User: The target is a DUF3848 domain-containing protein from Ruminococcus.

Target sequence: METNSMHKAVLSKLENELEVYRQYLLSLPCNEAIEHSYEYTIKKDIIIAMENSDFPEDGYKLLLSSPCLLDDIYNTFVSMEDDYMETINYSIEKEIKKHKRDKKY

Starting nanobody, numbered sequentially along the chain: QVQLQESGGGLVQAGGSLRLSCTTSGLTSSNVLISWFRQAPGEEREFVGAIYWGNGRTDYADSVKGRFTISRDNAKNTFYLQMNSLKTEDTAVYYCAAYRVRSSRTDRSLLYWGQGTQVTVSS

Predicted complex (target, then binder):
């Protein structure tokens, strides 16, 4: 409740930064813009996560100090992407198991 | 190191025209998106239009299409927002922003904002 104003400021900052990134992508040829679709999707998800966040006021103040907060969070996420690929691998394994049952091998 | 300065704001009658300037310093490559945003009192900042320096492509918010034009000075380092057929609804503080896109994953993209210039459209 008391963090509401700092929280809103972080959200507004991220929304403006996403719009700038969106405009950059729209300036590119379509084939080049497509190569950034993952980054755009993750950046939208970062805003969703921030909407649902509940951090101490000090945390939001630190985030506000970043000159390009959305890019900073995205780069941190990508450096930790092992969990994402692990989920993909598990999904492949599950699909293999499903097809084995269907073929009775 | 990158600095942006808006100028050219003022009071203008509805139906009139005004040209804003965004003078940049410290930009060393054309991998930069220049955007204009505006903010009326009590409202959130909203996108107006953008130009990508690298290829000259422009885009505009629907509310200003056909009335506003973004251009770049041939001598470089200055970008313009030409505002025609102004309406009282265009009254706001106008901000320019420069998004310098990183050239590698070890570099940082940076977003710089100007201080803003007031535009007031009277009826």

All structures and binding outcomes here are computed rather than measured. What does L33→F/S109→L do in the nanobody's CDR1 and CDR3?

Reply: The starting nanobody has no reliable placement on the target, so its contacts are unknown. Predicted binding is weaker with these two larger hydrophobic side chains. The mutant cannot be placed either, and the start remains the current lead.

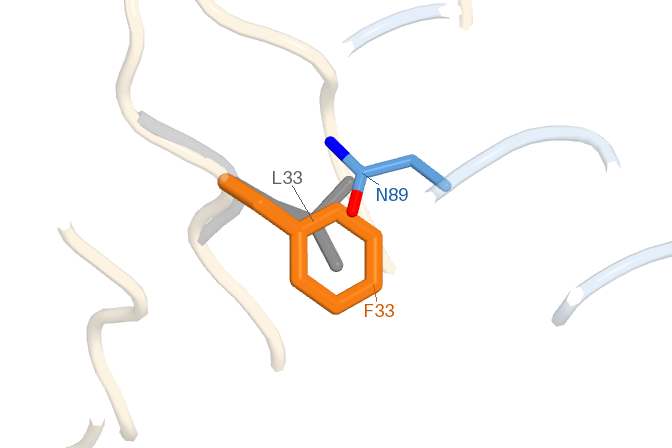
L33→F is overlaid near target N89, with the old side chain gray, the new one orange and target residues blue. Only one of the repeated predictions is pictured each time, with dashes for its possible hydrogen bonds; a bond that most other predictions lack is treated as absent in the text.

User: What about Y52→K in CDR2?

Reply: Trading an aromatic ring, whose partners are unknown, for a flexible positive side chain lowers predicted affinity. The binding geometry stays uncertain, so no contact explains the loss.

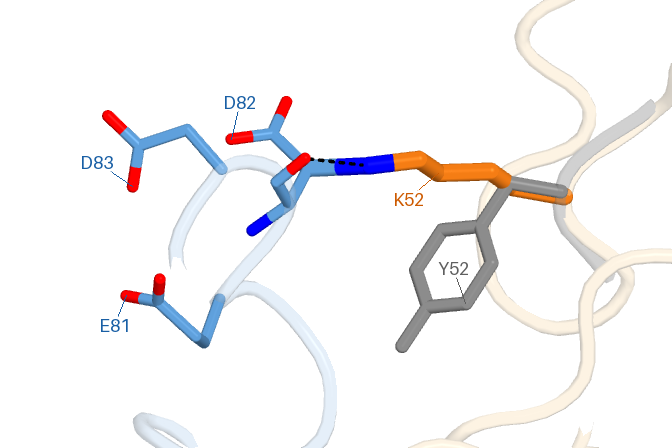
Y52→K is overlaid near target E81, D82 and D83.

User: And R57→T/Y99→R/R108→K?

Reply: This removes a positive charge from CDR2, puts one in place of a CDR3 ring and keeps the charge at 108. The result is a predicted loss, with no dependable structure to show which swap matters.

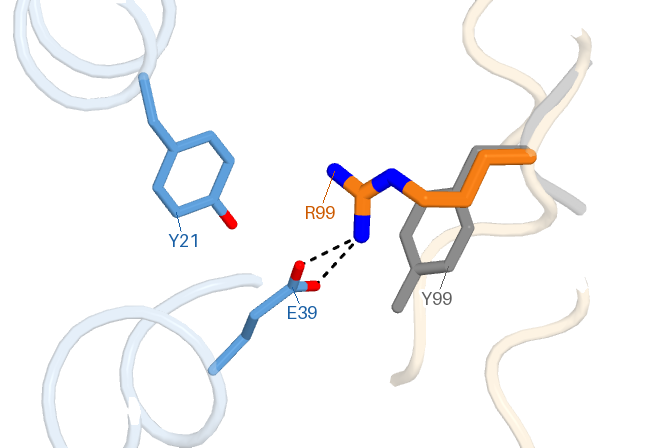
Y99→R is overlaid beside target Y21 and E39.

User: How does Y99→H/R105→P fare?

Reply: CDR3 gets a smaller ring at 99 and a backbone-restricting proline at 105. Predicted binding is weaker. With neither version docking convincingly, the cause is unclear.

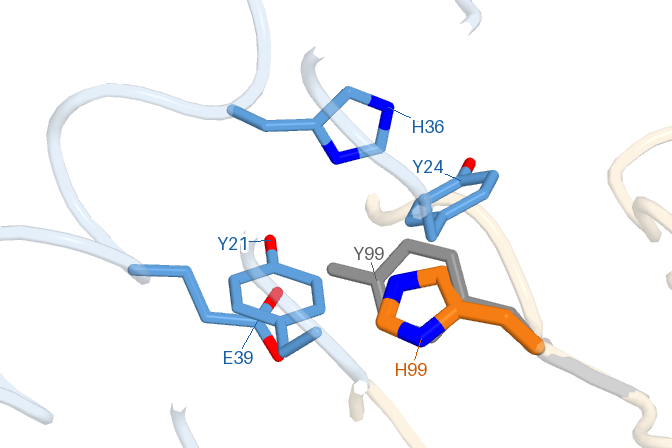
Y99→H is overlaid among target Y21, Y24, H36 and E39.

User: What if CDR3 takes Y99→Q/S109→H?

Reply: An amide replaces the tyrosine ring, and a ring replaces the small serine. Predicted affinity is lower, again without a settled position. All three mutants lacking Y99 lose, which may mean tyrosine is useful there, though each carries other swaps.

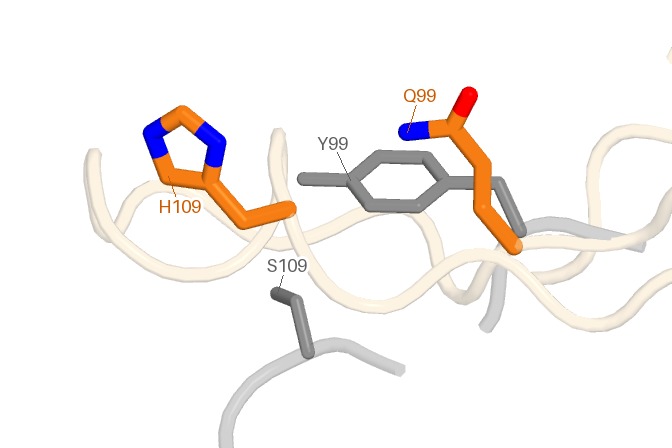
Y99→Q/S109→H is overlaid, with no target residue close enough to draw.

User: What comes of V101→I/R105→L?

Reply: Both swaps make CDR3 more hydrophobic, and together they give a predicted loss. There are no trustworthy contacts to explain it.

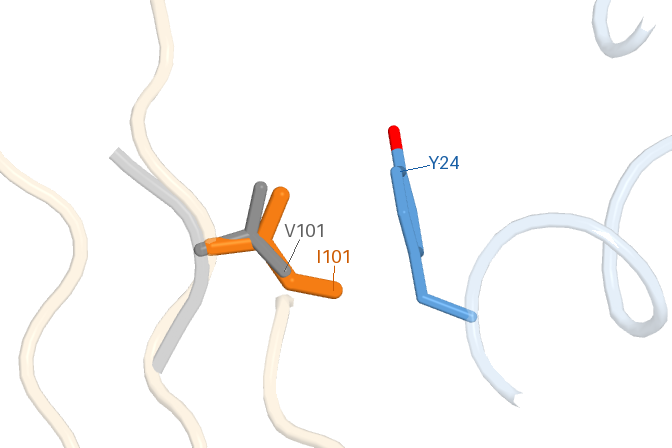
V101→I appears beside target Y24.

User: How about Y52→G/R57→K in CDR2?

Reply: This strips the side chain from 52 and keeps 57 positive. Predicted binding weakens, and placement remains unresolved. Taken with Y52→K, it suggests the ring at 52 is worth keeping.

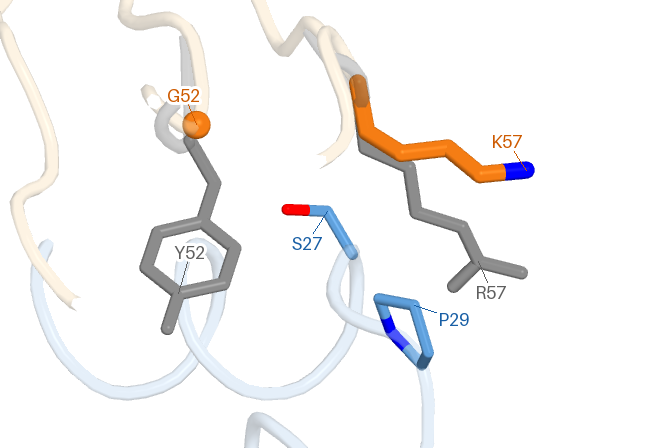
Y52→G/R57→K is overlaid near target S27 and P29.

User: What does N55→D do?

Reply: A neutral CDR2 amide becomes a negative group of similar size. Predicted affinity drops. Charge or the lost hydrogen-bond donor could be responsible, but the structure is too uncertain to tell.

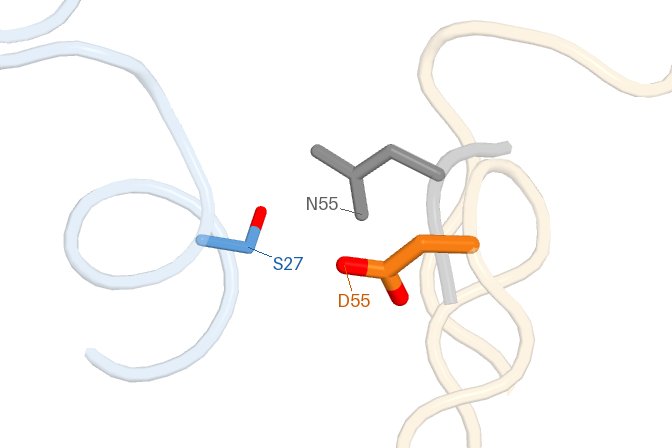
N55→D appears next to target S27.

User: And R108→L?

Reply: Replacing this charged CDR3 residue with a hydrophobic one brings a predicted loss, with no reliable contacts to interpret. The start is still the current lead.

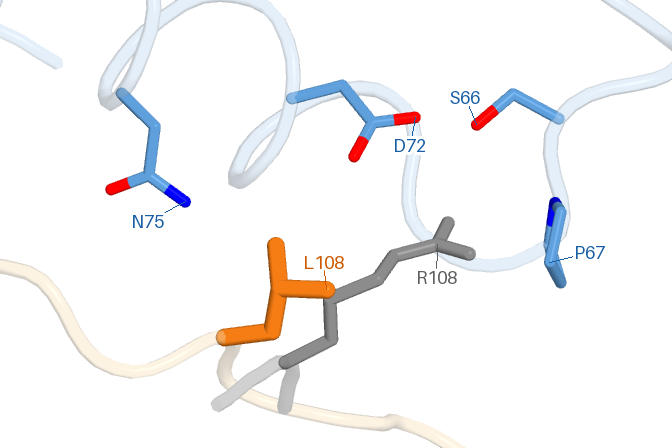
R108→L is shown with target S66, P67, D72 and N75.

User: What happens with R100→E/R105→P?

Reply: Two CDR3 arginines with unknown partners give way to glutamate and proline. Predicted binding is stronger, and this mutant becomes the current lead.

The nanobody now has a credible position on the target, yet neither new residue makes a consistent contact. The benefit may be indirect, through loop shape or reduced positive charge. Neither swap is tested alone, so neither can take the credit.

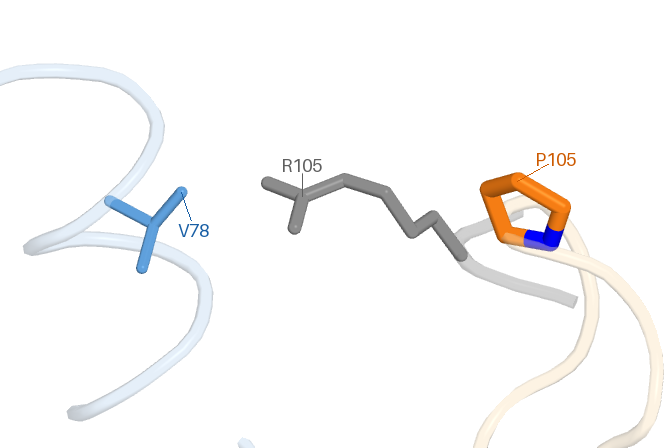
R105→P is shown with target V78.

User: What about D59→N in CDR2?

Reply: D59 grazes target Q23 and L26. Predicted affinity is higher with asparagine, so the swap joins the current lead.

N59 brushes the same residues plus target S27. Elsewhere, binder L33 gains packing against target Y24, while binder A50 loses its contact with target Q23. Removing the charge may let this face settle differently against an uncharged stretch of helix.

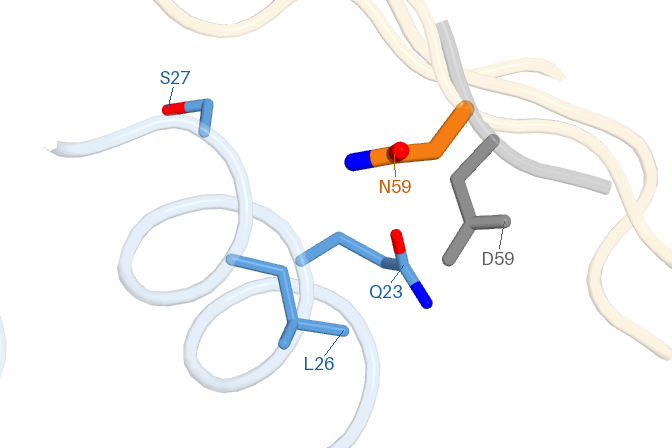
D59→N appears with target Q23, L26 and S27.

User: How does Y52→A/R57→D/N59→T compare?

Reply: In CDR2, Y52 rests against target Y24, S27 and L28, R57 leans on target S27, and N59 skims target Q23, L26 and S27. The predicted loss is large, so the current lead stays.

The mutant no longer docks reliably. Removing the ring and reversing a neighboring charge probably disrupts packing around the helix end, though the three effects cannot be separated.

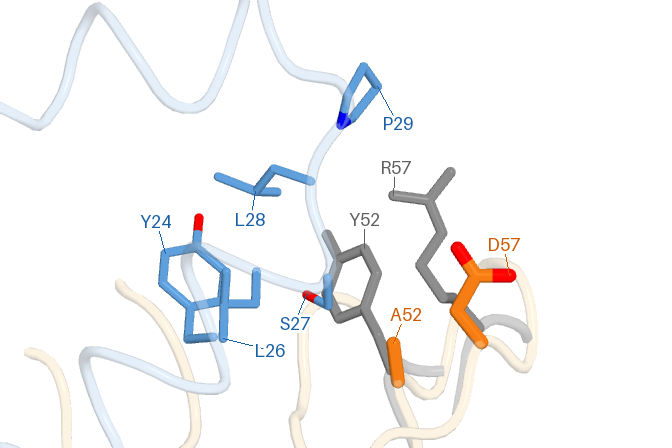
Y52→A/R57→D is shown with target Y24, L26, S27, L28 and P29.

User: What does V101→P do in CDR3?

Reply: V101 sits against target Y24. Predicted affinity is essentially unchanged, and the swap is not adopted. Proline meets the same ring, suggesting that either compact nonpolar side chain can supply this contact.

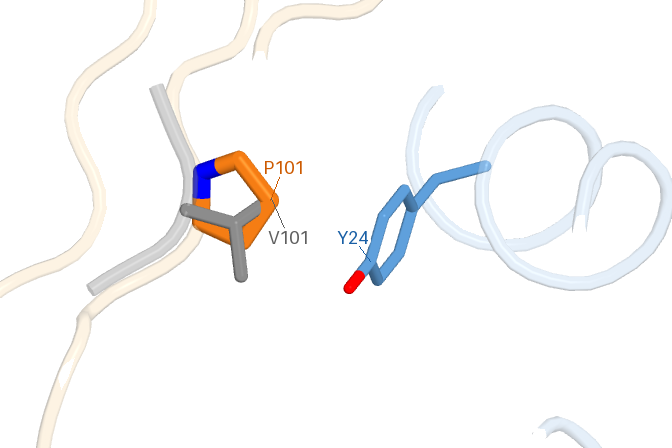
V101→P appears beside target Y24.

User: And L110→E, further along CDR3?

Reply: L110 has only a glancing contact with target C68. Predicted binding stays about level, leaving the current lead in place. Glutamate touches that residue just as lightly, so the position may be too peripheral for the new charge to matter much.

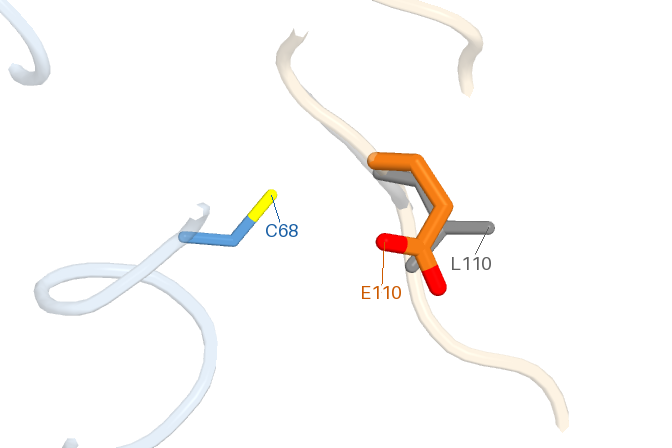
L110→E appears beside target C68.

User: What about its neighbor, L111→R?

Reply: L111 nestles against target E17 and V20. Predicted binding is far weaker, and leucine is retained.

The mutant has no dependable placement. Although arginine could in principle pair with target E17, its long, charged side chain probably fits poorly where leucine covers the nonpolar target V20.

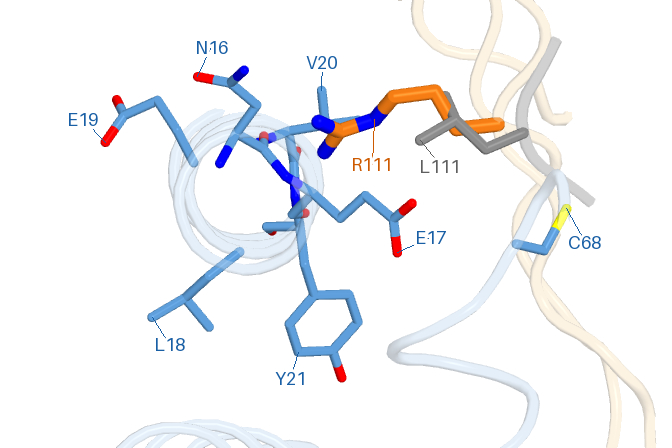
L111→R is overlaid on the earlier pose among target N16, E17, V20, Y21 and C68.

User: What comes of V101→P/S109→A/L110→G?

Reply: In CDR3, V101 lies against target Y24, while S109 and L110 only brush target D71 and C68, respectively. This is a predicted gain, and all three swaps enter the current lead.

P101 keeps its contact, A109 now packs against target D71, and G110 still grazes target C68. Elsewhere, binder R102 gains a salt bridge to target D71, and binder E44 and N59 gain hydrogen bonds to target S12 and Q23, respectively. Smaller residues at 109 and 110 may let the loop sit closer. Since V101→P alone changes little, the gain likely involves those swaps or the combination.

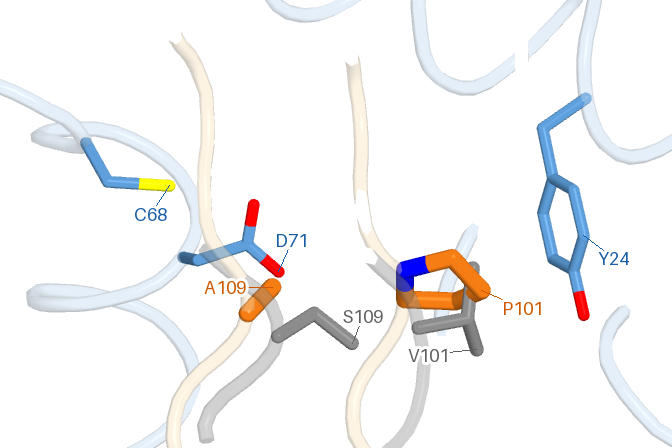
V101→P/S109→A is shown with target Y24, C68 and D71.

User: How does N59→D/T106→Y/G110→E fare?

Reply: N59 in CDR2 hydrogen-bonds to target Q23. In CDR3, T106 has no lasting target contact and G110 skims target C68. Predicted affinity is lower, so none of the swaps is kept.

D59 holds the hydrogen bond and also packs against target Q23, Y106 finds no steady partner, and E110 still skims target C68. However, binder A109 loses its packing on target D71. A shifted loop or the restored charge at 59 could contribute, but neither is isolated.

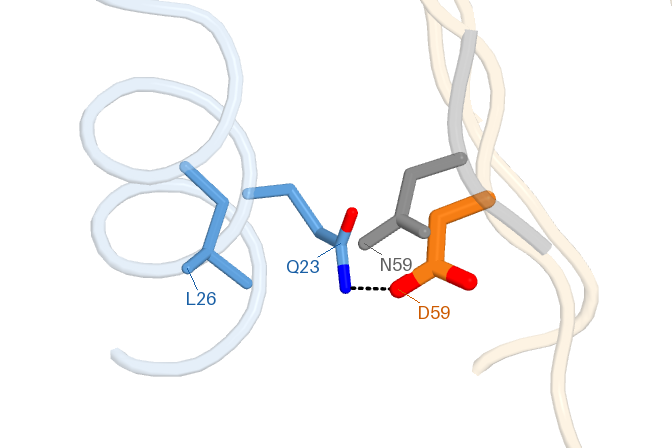
N59→D appears with target Q23 and L26.

User: What does R102→W do in CDR3?

Reply: R102 forms salt bridges with target E39 and D71 and a hydrogen bond with target N75, while lying near the positive target K43. Predicted binding is weaker with tryptophan, so arginine stays.

W102 makes no persistent target contact, although binder Y99 gains a hydrogen bond to target D71. Arginine's pairing with two acids apparently outweighs any repulsion from the lysine, and a neutral ring cannot replace it.

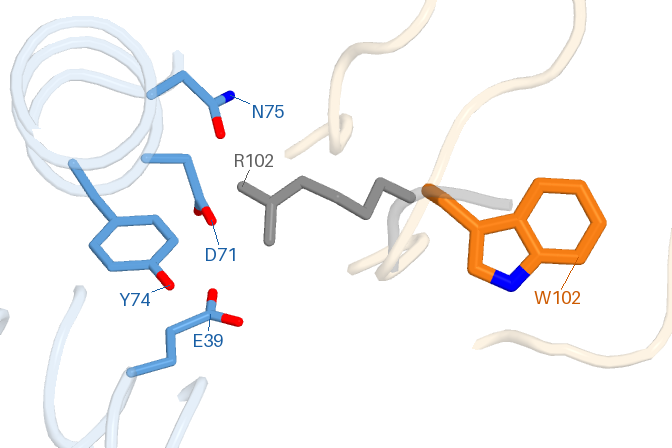
R102→W is shown with target E39, D71, Y74 and N75.

User: Which design is best overall?

Reply: It carries D59→N/R100→E/V101→P/R105→P/S109→A/L110→G. Its predicted binding is far stronger than the start's, with moderate confidence in the modelled interface.

Final sequence: QVQLQESGGGLVQAGGSLRLSCTTSGLTSSNVLISWFRQAPGEEREFVGAIYWGNGRTNYADSVKGRFTISRDNAKNTFYLQMNSLKTEDTAVYYCAAYEPRSSPTDRAGLYWGQGTQVTVSS

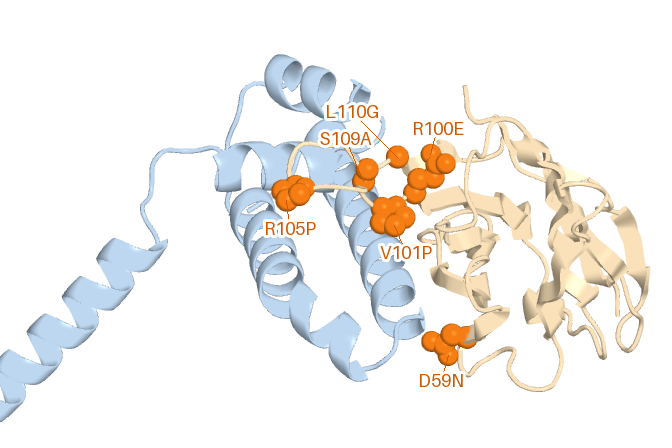
The final complex shows the target in pale blue, the binder in pale orange and side chains that differ from the start as orange spheres.

User: What does this target want from a binder?

Reply: The predictions favor aromatic and nonpolar cover along the target helix bearing V20, Q23 and Y24. Binder L33, Y52, Y99, P101 and L111 supply it, along with framework F37 and F47. Valine also serves at 101.

Polar contacts surround that patch. Binder N55 hydrogen-bonds to the backbone of target S27, where binder R57 also packs, and neutral asparagine is preferred over aspartate at binder 59, facing target Q23. Framework E44 and R45 meet target S12 and N16. Binder 102 is best served by positive arginine, reaching target E39 and D71.

The predictions also favor binder E100 with P105, and small residues at 109 and 110, though only as parts of combinations. They argue against arginine at 111, tryptophan at 102 and giving up the ring at 52 or, less certainly, at 99.